# Side-chain replacements in an antibody Fv against dynein light chain roadblock

An asparagine at the start of a helix sits where both antibody chains meet the target, dynein light chain roadblock from Bdelloidea. All structures and binding outcomes described here are computed, and none comes from an experiment.

Target sequence: MTSQNEVDDMIKRIQASKGVQGLIIIDSEGIPIRSSMDNETTLHYAALISQLTIHAKRVVRELDPSQELEQLRLRSHKHEIIVAPESKYIMIVVQVPEAL

Starting Fv: VH: EVQLLESGGGLVQPGGSLRLSCAASGFTFSDYSMSWVRQAPGKGLEWVSSIQSILDPIYYADSVKGRFTISRDNSKNTLYLQMNSLRAEDTAVYYCARSGLSYYSLYDDEDVWGQGTTVTVSS VL: QAVLTQPASLSASPGASASLTCTLRSGIRLKYTIFYWYQQKPGSPPQYLLRYFPDKKKQQGSGVPSRFSGSKDASANAGILLISGLQSEDEADYYCMIEHHPNVVFGGGTKLTVL

This is the structural model for those sequences.
Amino acid sequence: MTSQNEVDDMIKRIQASKGVQGLIIIDSEGIPIRSSMDNETTLHYAALISQLTIHAKRVVRELDPSQELEQLRLRSHKHEIIVAPESKYIMIVVQVPEAL
Amino acid sequence: EVQLLESGGGLVQPGGSLRLSCAASGFTFSDYSMSWVRQAPGKGLEWVSSIQSILDPIYYADSVKGRFTISRDNSKNTLYLQMNSLRAEDTAVYYCARSGLSYYSLYDDEDVWGQGTTVTVSS
Amino acid sequence: QAVLTQPASLSASPGASASLTCTLRSGIRLKYTIFYWYQQKPGSPPQYLLRYFPDKKKQQGSGVPSRFSGSKDASANAGILLISGLQSEDEADYYCMIEHHPNVVFGGGTKLTVL
Repeated sequence: MTSQNEVDDMIKRIQASKGVQGLIIIDSEGIPIRSSMDNETTLHYAALISQLTIHAKRVVRELDPSQELEQLRLRSHKHEIIVAPESKYIMIVVQVPEAL
Repeated sequence: EVQLLESGGGLVQPGGSLRLSCAASGFTFSDYSMSWVRQAPGKGLEWVSSIQSILDPIYYADSVKGRFTISRDNSKNTLYLQMNSLRAEDTAVYYCARSGLSYYSLYDDEDVWGQGTTVTVSS
Repeated sequence: QAVLTQPASLSASPGASASLTCTLRSGIRLKYTIFYWYQQKPGSPPQYLLRYFPDKKKQQGSGVPSRFSGSKDASANAGILLISGLQSEDEADYYCMIEHHPNVVFGGGTKLTVL
């Protein structure tokens, strides 16, 4: 199984989780790598979330230089967007607010 | 080598049914979105239906909704198109296509098309 | 109003360049659109050429010469297929395609003649 297959298998498991509506993976430059959502939504979320994550990382580090951002949670009435930055990637999960 | 081979085309009367198949080889079939695209004689390309690899969302062109059903069998590496209530305007070459519509990646493989199978709907 | 508009025909000389346009309907945002390009020769299925992304990145089909490239024209709300150094074998029909959720939409195609 290639590393691409392992990432795709992870995506399928996350999408099977209760309340998950979509998954987007972007690189450190904000370019989408994988998505379960339509092209327009994927590009729109990638552009906005990559910029938000840059600012969120700065805030965490300025408040405590020994800390790094692990997760953002954006909650609105209709859904939540979970943003989990990694060293090379940013994972974006769109889910219903009361999932798990 | 990536290959897509369509079959199941033929001559059918209006109101009839046909089932198209697309045998896939040379790639991990379950990882890719698949589409049917048709081309009427002397005309351009018209998208018919897609089935994505993730969550299996299915989409249809308005002209075929309620009459055509796309499906896939990942264990057989086969894409299907069940066509019911056929009309003369459905006459076309039907292409099976592997597409990257569900994936954005700098490393995604190219789109690949089959040779097509011909459907003729006439009295 | 068609989602995608392509000119029906275009002619250019061998060795010249051709610029094939694919114009989006008003209201579809070029900023969030990926353009897919295909070539079709008579009697053959369409062949994938390339995808062009809003951030000026592209994915070129294997075996597609580098003289085929993508771009966009923001003032015209259009994707562009650029073919430089035209050869007689480039004479074909060229289709653009986009995802306009929930649909996939092809342009009407451009017949390129190399004279």

Heavy- and light-chain residues carry the prefixes H: and L:, target residues carry none, and numbering is sequential along each chain. Initially the asparagine, Asn39, hydrogen-bonds with H:Tyr104 and L:Glu99. Each mutant is compared with the parent, the best design so far, which changes only where stated.

## The Asn39 helix and its surroundings

H:S53R with L:E99R is predicted to impair binding. H:Ser53 has no steady contact, whereas L:Glu99 lies against Asp38 and hydrogen-bonds to the backbone and side chain of Asn39. The mutant cannot be placed reliably, but arginine probably cannot replace the carboxylate as a hydrogen-bond acceptor.

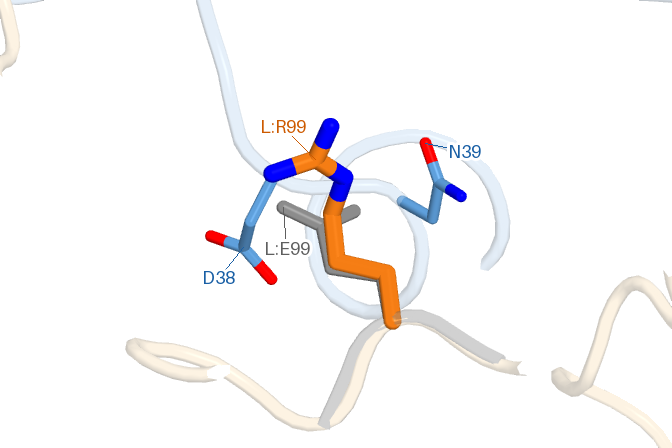
L:E99R overlaid on the parent pose near Asp38 and Asn39, with the old side chain gray, the new one orange and target residues blue. Only one of the repeated predictions is pictured each time, with dashes for its possible hydrogen bonds; the text counts only contacts that most of the models share.

Predicted affinity decreases with H:S30E and L:T33D. The serine has no lasting contact and the threonine only grazes Leu43. With no dependable model of the mutant complex, these contacts leave the loss unexplained.

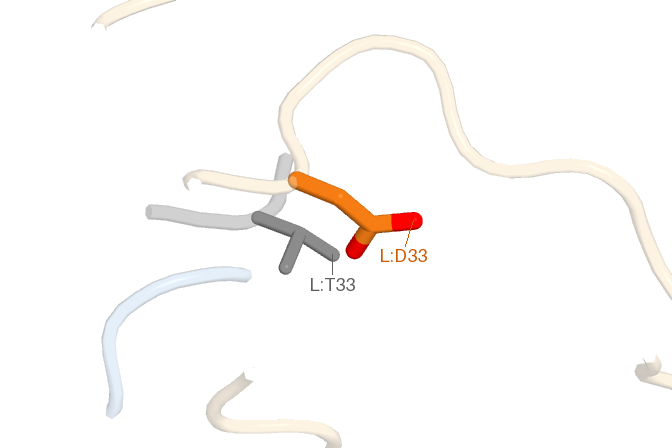
L:T33D, with no target residue close enough to draw.

Pairing H:S105V with L:E99R is expected to reduce affinity. H:Ser105 bonds to Ile33 backbone to backbone, which valine could in principle also do. The new pose is uncertain, but suspicion falls again on losing the glutamate at Asn39.

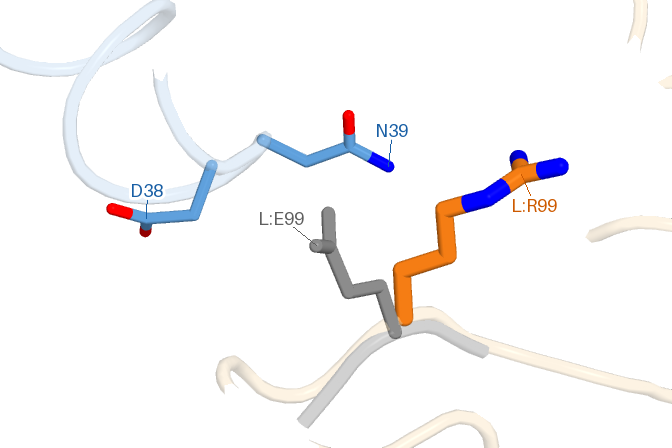
L:E99R overlaid on the parent pose beside Asp38 and Asn39.

H:S30E plus L:Y32H is predicted to be harmful. Unlike H:Ser30, L:Tyr32 engages the target, resting on Glu40, Leu43 and His44. The smaller, more polar histidine may cover this helix face less well, although its placement is unresolved.

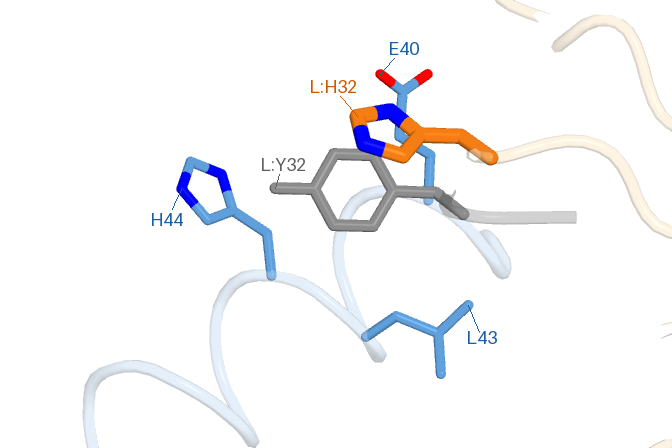
L:Y32H with Glu40, Leu43 and His44.

Together, H:I54A and H:L55F are predicted to impair binding. In the parent, H:Ile54 contacts Ile11 and Ser36, and H:Leu55 contacts Gln15. Alanine removes nonpolar surface while phenylalanine adds bulk next door, but no reliable pose shows how either is accommodated.

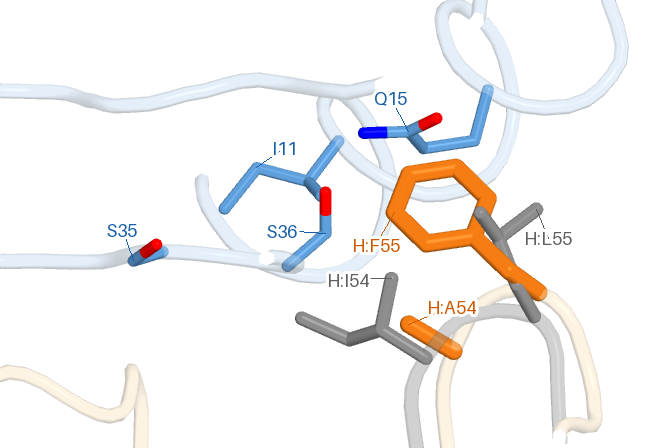
H:I54A and H:L55F overlaid on the parent pose near Ile11, Gln15 and Ser36.

With L:Y32Q and L:Y36E, predicted affinity decreases. One lost ring covers Glu40, Leu43 and His44, and the other brushes Asn39. The mutant has no well-defined orientation, and flexible polar side chains are plausibly poor substitutes for these aromatic surfaces.

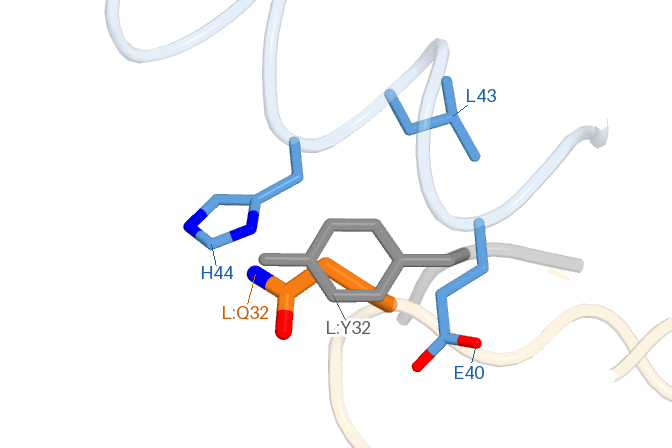
L:Y32Q with Glu40, Leu43 and His44.

## The Gln21 and Ile33 strands and the adjoining helix

H:P57R with H:D109Y is predicted to improve binding, and this mutant becomes the parent. Where proline has no steady contact, H:Arg57 hydrogen-bonds to the Gln21 backbone. Position 109 has no stable partner before or after. Elsewhere, L:Phe53 gains packing on Ile31, while H:Leu55 loses it on Gln15 and H:Tyr104 on Asn39. A long donor reaching a backbone carbonyl is a plausible cause, though neither replacement is tested alone.

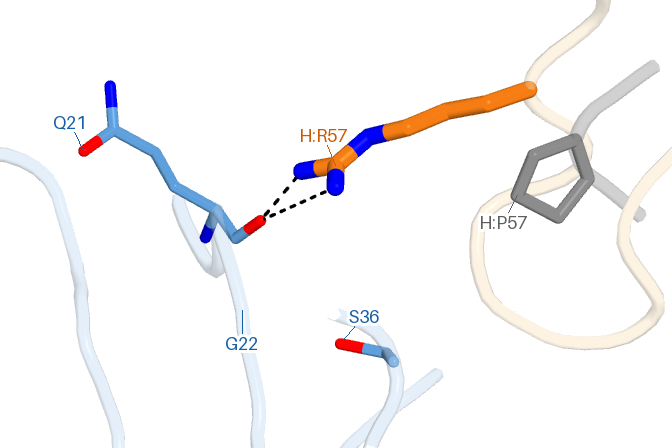
H:P57R with Gln21, Gly22 and Ser36.

H:S105Q and L:T33M are expected to reduce affinity. H:Ser105 now lightly touches Gln4, Ile33 and Arg34, of which glutamine keeps only Ile33, and methionine gives up the threonine's faint contact with Leu43. H:Arg57 gains a bond to the Ser36 backbone, but L:Phe53 leaves Ile31 and H:Asp31 approaches the like-charged Asp8. The cost may therefore be indirect.

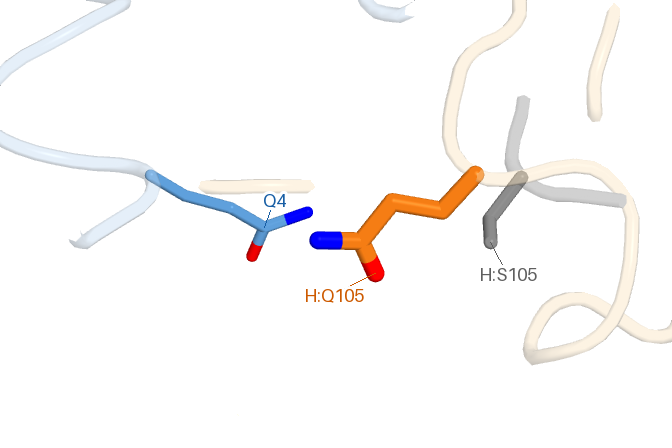
H:S105Q near Gln4, with the parent overlaid on the mutant pose.

The combination of L:I34N and L:K56N is predicted to be harmful. L:Ile34 sits against Asn39 and Leu43, while L:Lys56 only skims Ile31. No trustworthy pose emerges, but a polar amide probably suits Leu43 less well than isoleucine does.

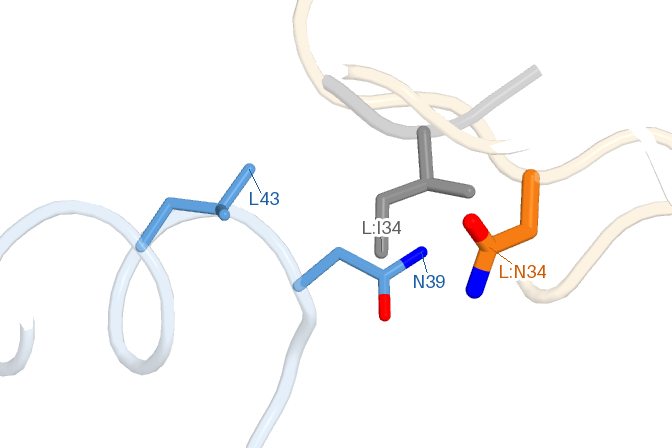
L:I34N with Asn39 and Leu43.

Predicted affinity decreases sharply with L:K31L and L:E99L. The lysine hardly reaches Leu43, whereas the glutamate lies against Asp38 and bonds to the Asn39 backbone. A leucine side chain cannot make that bond, a likely cause of the loss, although the mutant's contacts are undetermined.

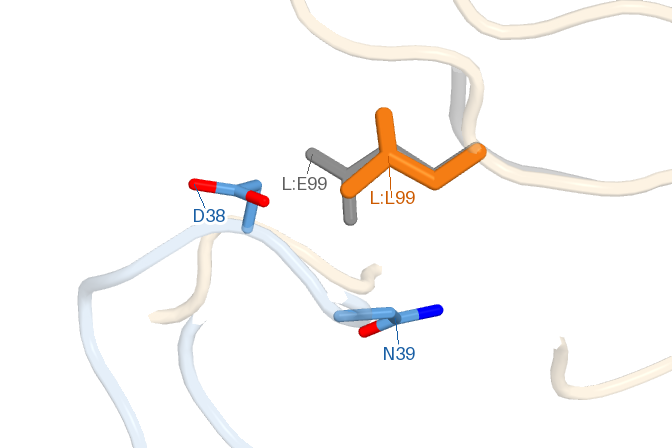
L:E99L overlaid on the parent pose near Asp38 and Asn39.

H:S53T with H:I54Q is predicted to be harmless but brings no clear gain, so the parent stays. Position 53 still has no steady partner, and glutamine loses the isoleucine's packing on Gln15 and Ser36. The pose shifts: H:Leu106 leaves Ile33, H:Arg57 bonds to the Ser36 backbone, and H:Tyr104 meets Ile11 and pairs with the Ser35 backbone. These gains may offset the losses.

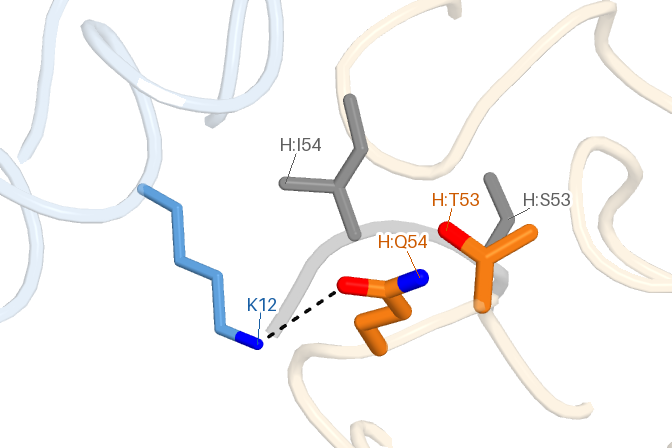
H:S53T and H:I54Q near Lys12, with the parent overlaid on the mutant pose.

Predicted affinity is about unchanged by H:I54V and H:S105Y, and neither is kept. Valine retains Gln15 but loses Ser36. Tyrosine turns the serine's glancing contacts into packing on Pro32, Ile33, Arg34, Asn39 and Thr42, with a backbone bond to Ile33, and L:Glu99 gains a bond to the Asn39 side chain. Broader contact alone thus need not improve the prediction.

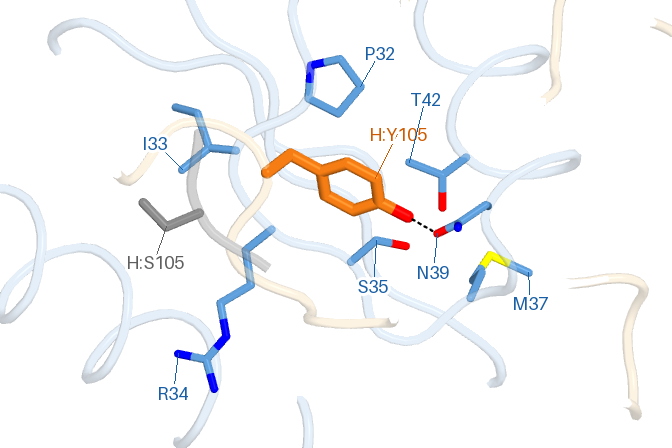
H:S105Y near Pro32, Ile33, Arg34, Asn39 and Thr42, with the parent overlaid on the mutant pose.

## The surface around Val20

H:L55F with H:L106F is expected to enhance affinity, and both pass into the parent. H:Leu55 contacts only Ser36, whereas H:Phe55 also reaches Gln15 and Val20. At position 106, contact extends from Ile33 to Pro32, and H:Arg57 adds a bond to the Ser36 backbone. The larger rings probably cover more nonpolar surface. Their shares cannot be separated, and the earlier loss with H:I54A suggests that H:L55F does not guarantee a gain.

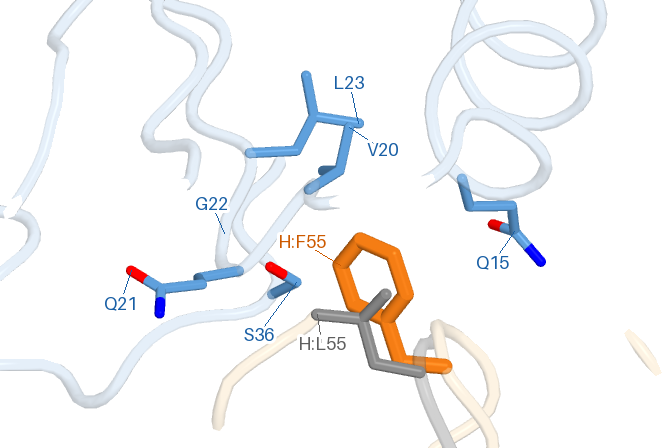
H:L55F with Gln15, Val20, Leu23 and Ser36.

H:F55Y plus L:F53E is predicted to impair binding severely. The added hydroxyl may fit poorly where H:Phe55 meets Gln15, Val20 and Ser36. Glutamate, meanwhile, brings a charge to where L:Phe53 covers the nonpolar Ile31, Pro32 and Leu43. Either could be responsible, and the complex is too uncertain to distinguish them.

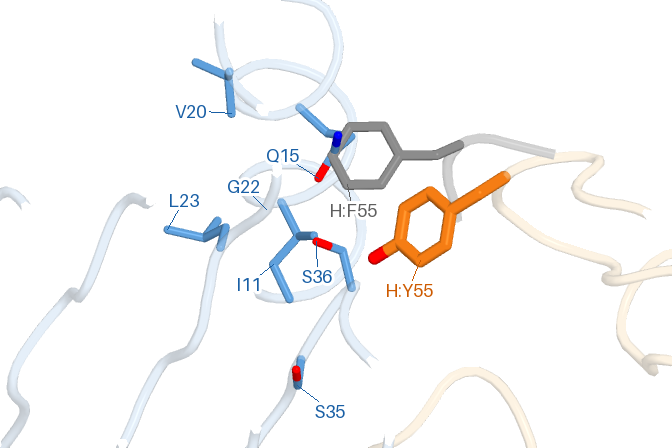
H:F55Y with Ile11, Gln15, Val20, Leu23 and Ser36.

## The segment from Pro32 to His44

H:S102L and L:Y32K are expected to reduce affinity greatly. Leucine keeps the serine's marginal contacts with Ser35 and Met37 but not Asn39. Lysine retains Glu40 but loses the tyrosine's hold on Leu43 and His44. L:Arg29 also loses its bond to His44, although L:Glu99 gains one to Asn39. A charge complementary to Glu40 seems a poor exchange for a ring spanning the helix face.

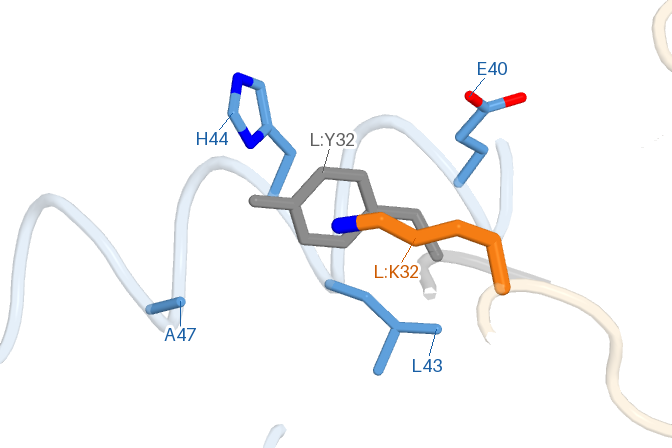
L:Y32K with Glu40, Leu43, His44 and Ala47.

A large decrease in predicted affinity follows H:S102G with L:E99Q. The serine only brushes the target, but glycine may loosen its loop. Glutamine keeps the glutamate's size without its charge and may accept the Asn39 backbone bond more weakly. No reliable pose is available to check either inference.

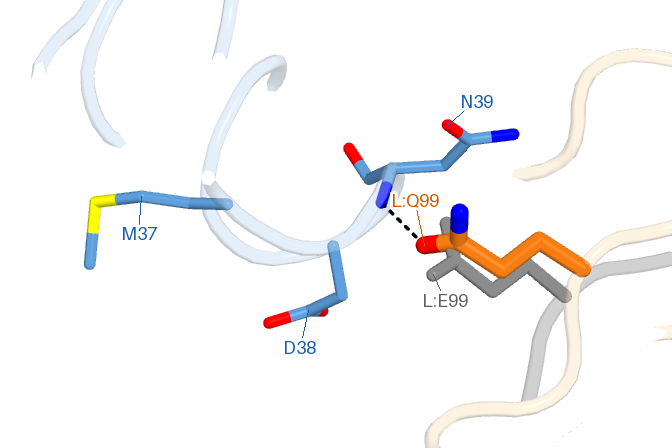
L:E99Q with Met37, Asp38 and Asn39.

L:Y32H with L:I34W is predicted to be very harmful. Both original side chains rest on Leu43, with the tyrosine also on Glu40 and His44 and the isoleucine on Asn39. Shrinking one and enlarging the other may spoil their joint fit, though the resulting arrangement is unclear.

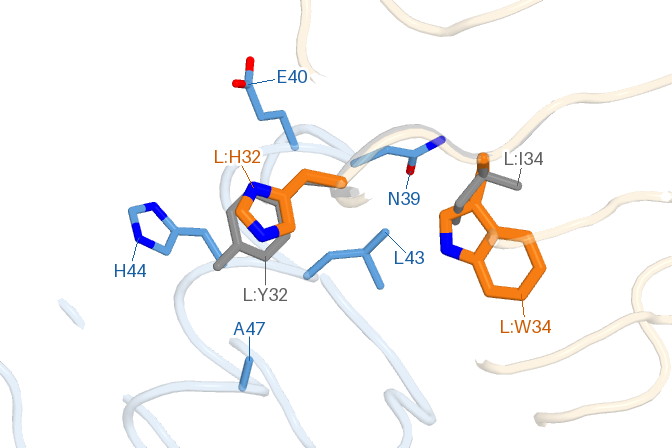
L:Y32H and L:I34W overlaid on the parent pose near Asn39, Glu40, Leu43 and His44.

Predicted affinity increases with H:F106N and L:K56S, and both are kept. Position 106 trades packing on Pro32 and Ile33 for a hydrogen bond from its backbone to Gln4, while serine drops the lysine's faint contact with Glu29. H:Tyr104 gains packing on Pro32, and the backbones of H:Ser102 and H:Tyr104 pair with Ser35 and Ile33, respectively. Removing the ring may let CDR-H3 settle along the strand, although the light-chain replacement could also contribute.

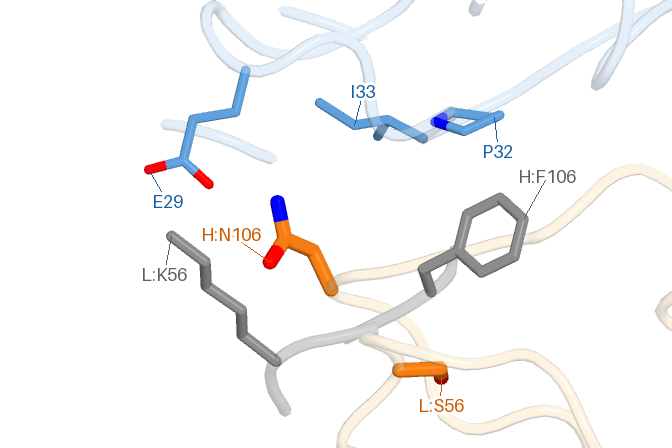
H:F106N and L:K56S with Glu29, Pro32 and Ile33.

## The whole interface

The best design carries H:L55F, H:P57R, H:L106N, H:D109Y and L:K56S. Its predicted binding is far better than that of the starting Fv, and its interface is modelled with moderate confidence.

Final Fv: VH: EVQLLESGGGLVQPGGSLRLSCAASGFTFSDYSMSWVRQAPGKGLEWVSSIQSIFDRIYYADSVKGRFTISRDNSKNTLYLQMNSLRAEDTAVYYCARSGLSYYSNYDYEDVWGQGTTVTVSS VL: QAVLTQPASLSASPGASASLTCTLRSGIRLKYTIFYWYQQKPGSPPQYLLRYFPDSKKQQGSGVPSRFSGSKDASANAGILLISGLQSEDEADYYCMIEHHPNVVFGGGTKLTVL

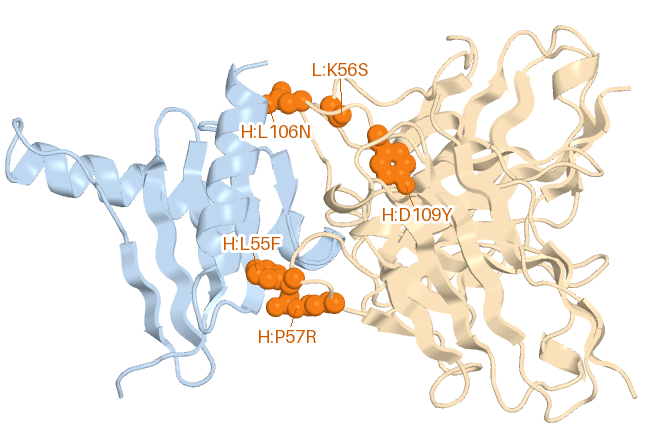
The final complex, with the target pale blue, the binder pale orange and side chains that differ from the start as orange spheres.

On the Asn39 helix, the predictions favor a carboxylate at L:Glu99 to accept the backbone hydrogen bond, a broad ring at L:Tyr32 across Glu40, Leu43 and His44, and a medium-sized aliphatic residue at L:Ile34. Nearby, they favor keeping the nonpolar L:Phe53 over Ile31 and Pro32.

On the strands, they favor H:Phe55 near Val20, a long donor at H:Arg57 for the Gln21 backbone, and a CDR-H3 that pairs backbone to backbone with the target, with H:Tyr104 reaching Asn39 and a small polar residue at position 106. H:Ile54 and H:Ser105 tolerate some replacements.

The models argue against removing the charge of L:Glu99, replacing L:Tyr32 with histidine, glutamine or lysine, and placing polar or oversized side chains against Leu43. Because every mutant carries a pair of replacements, each of these preferences remains an inference.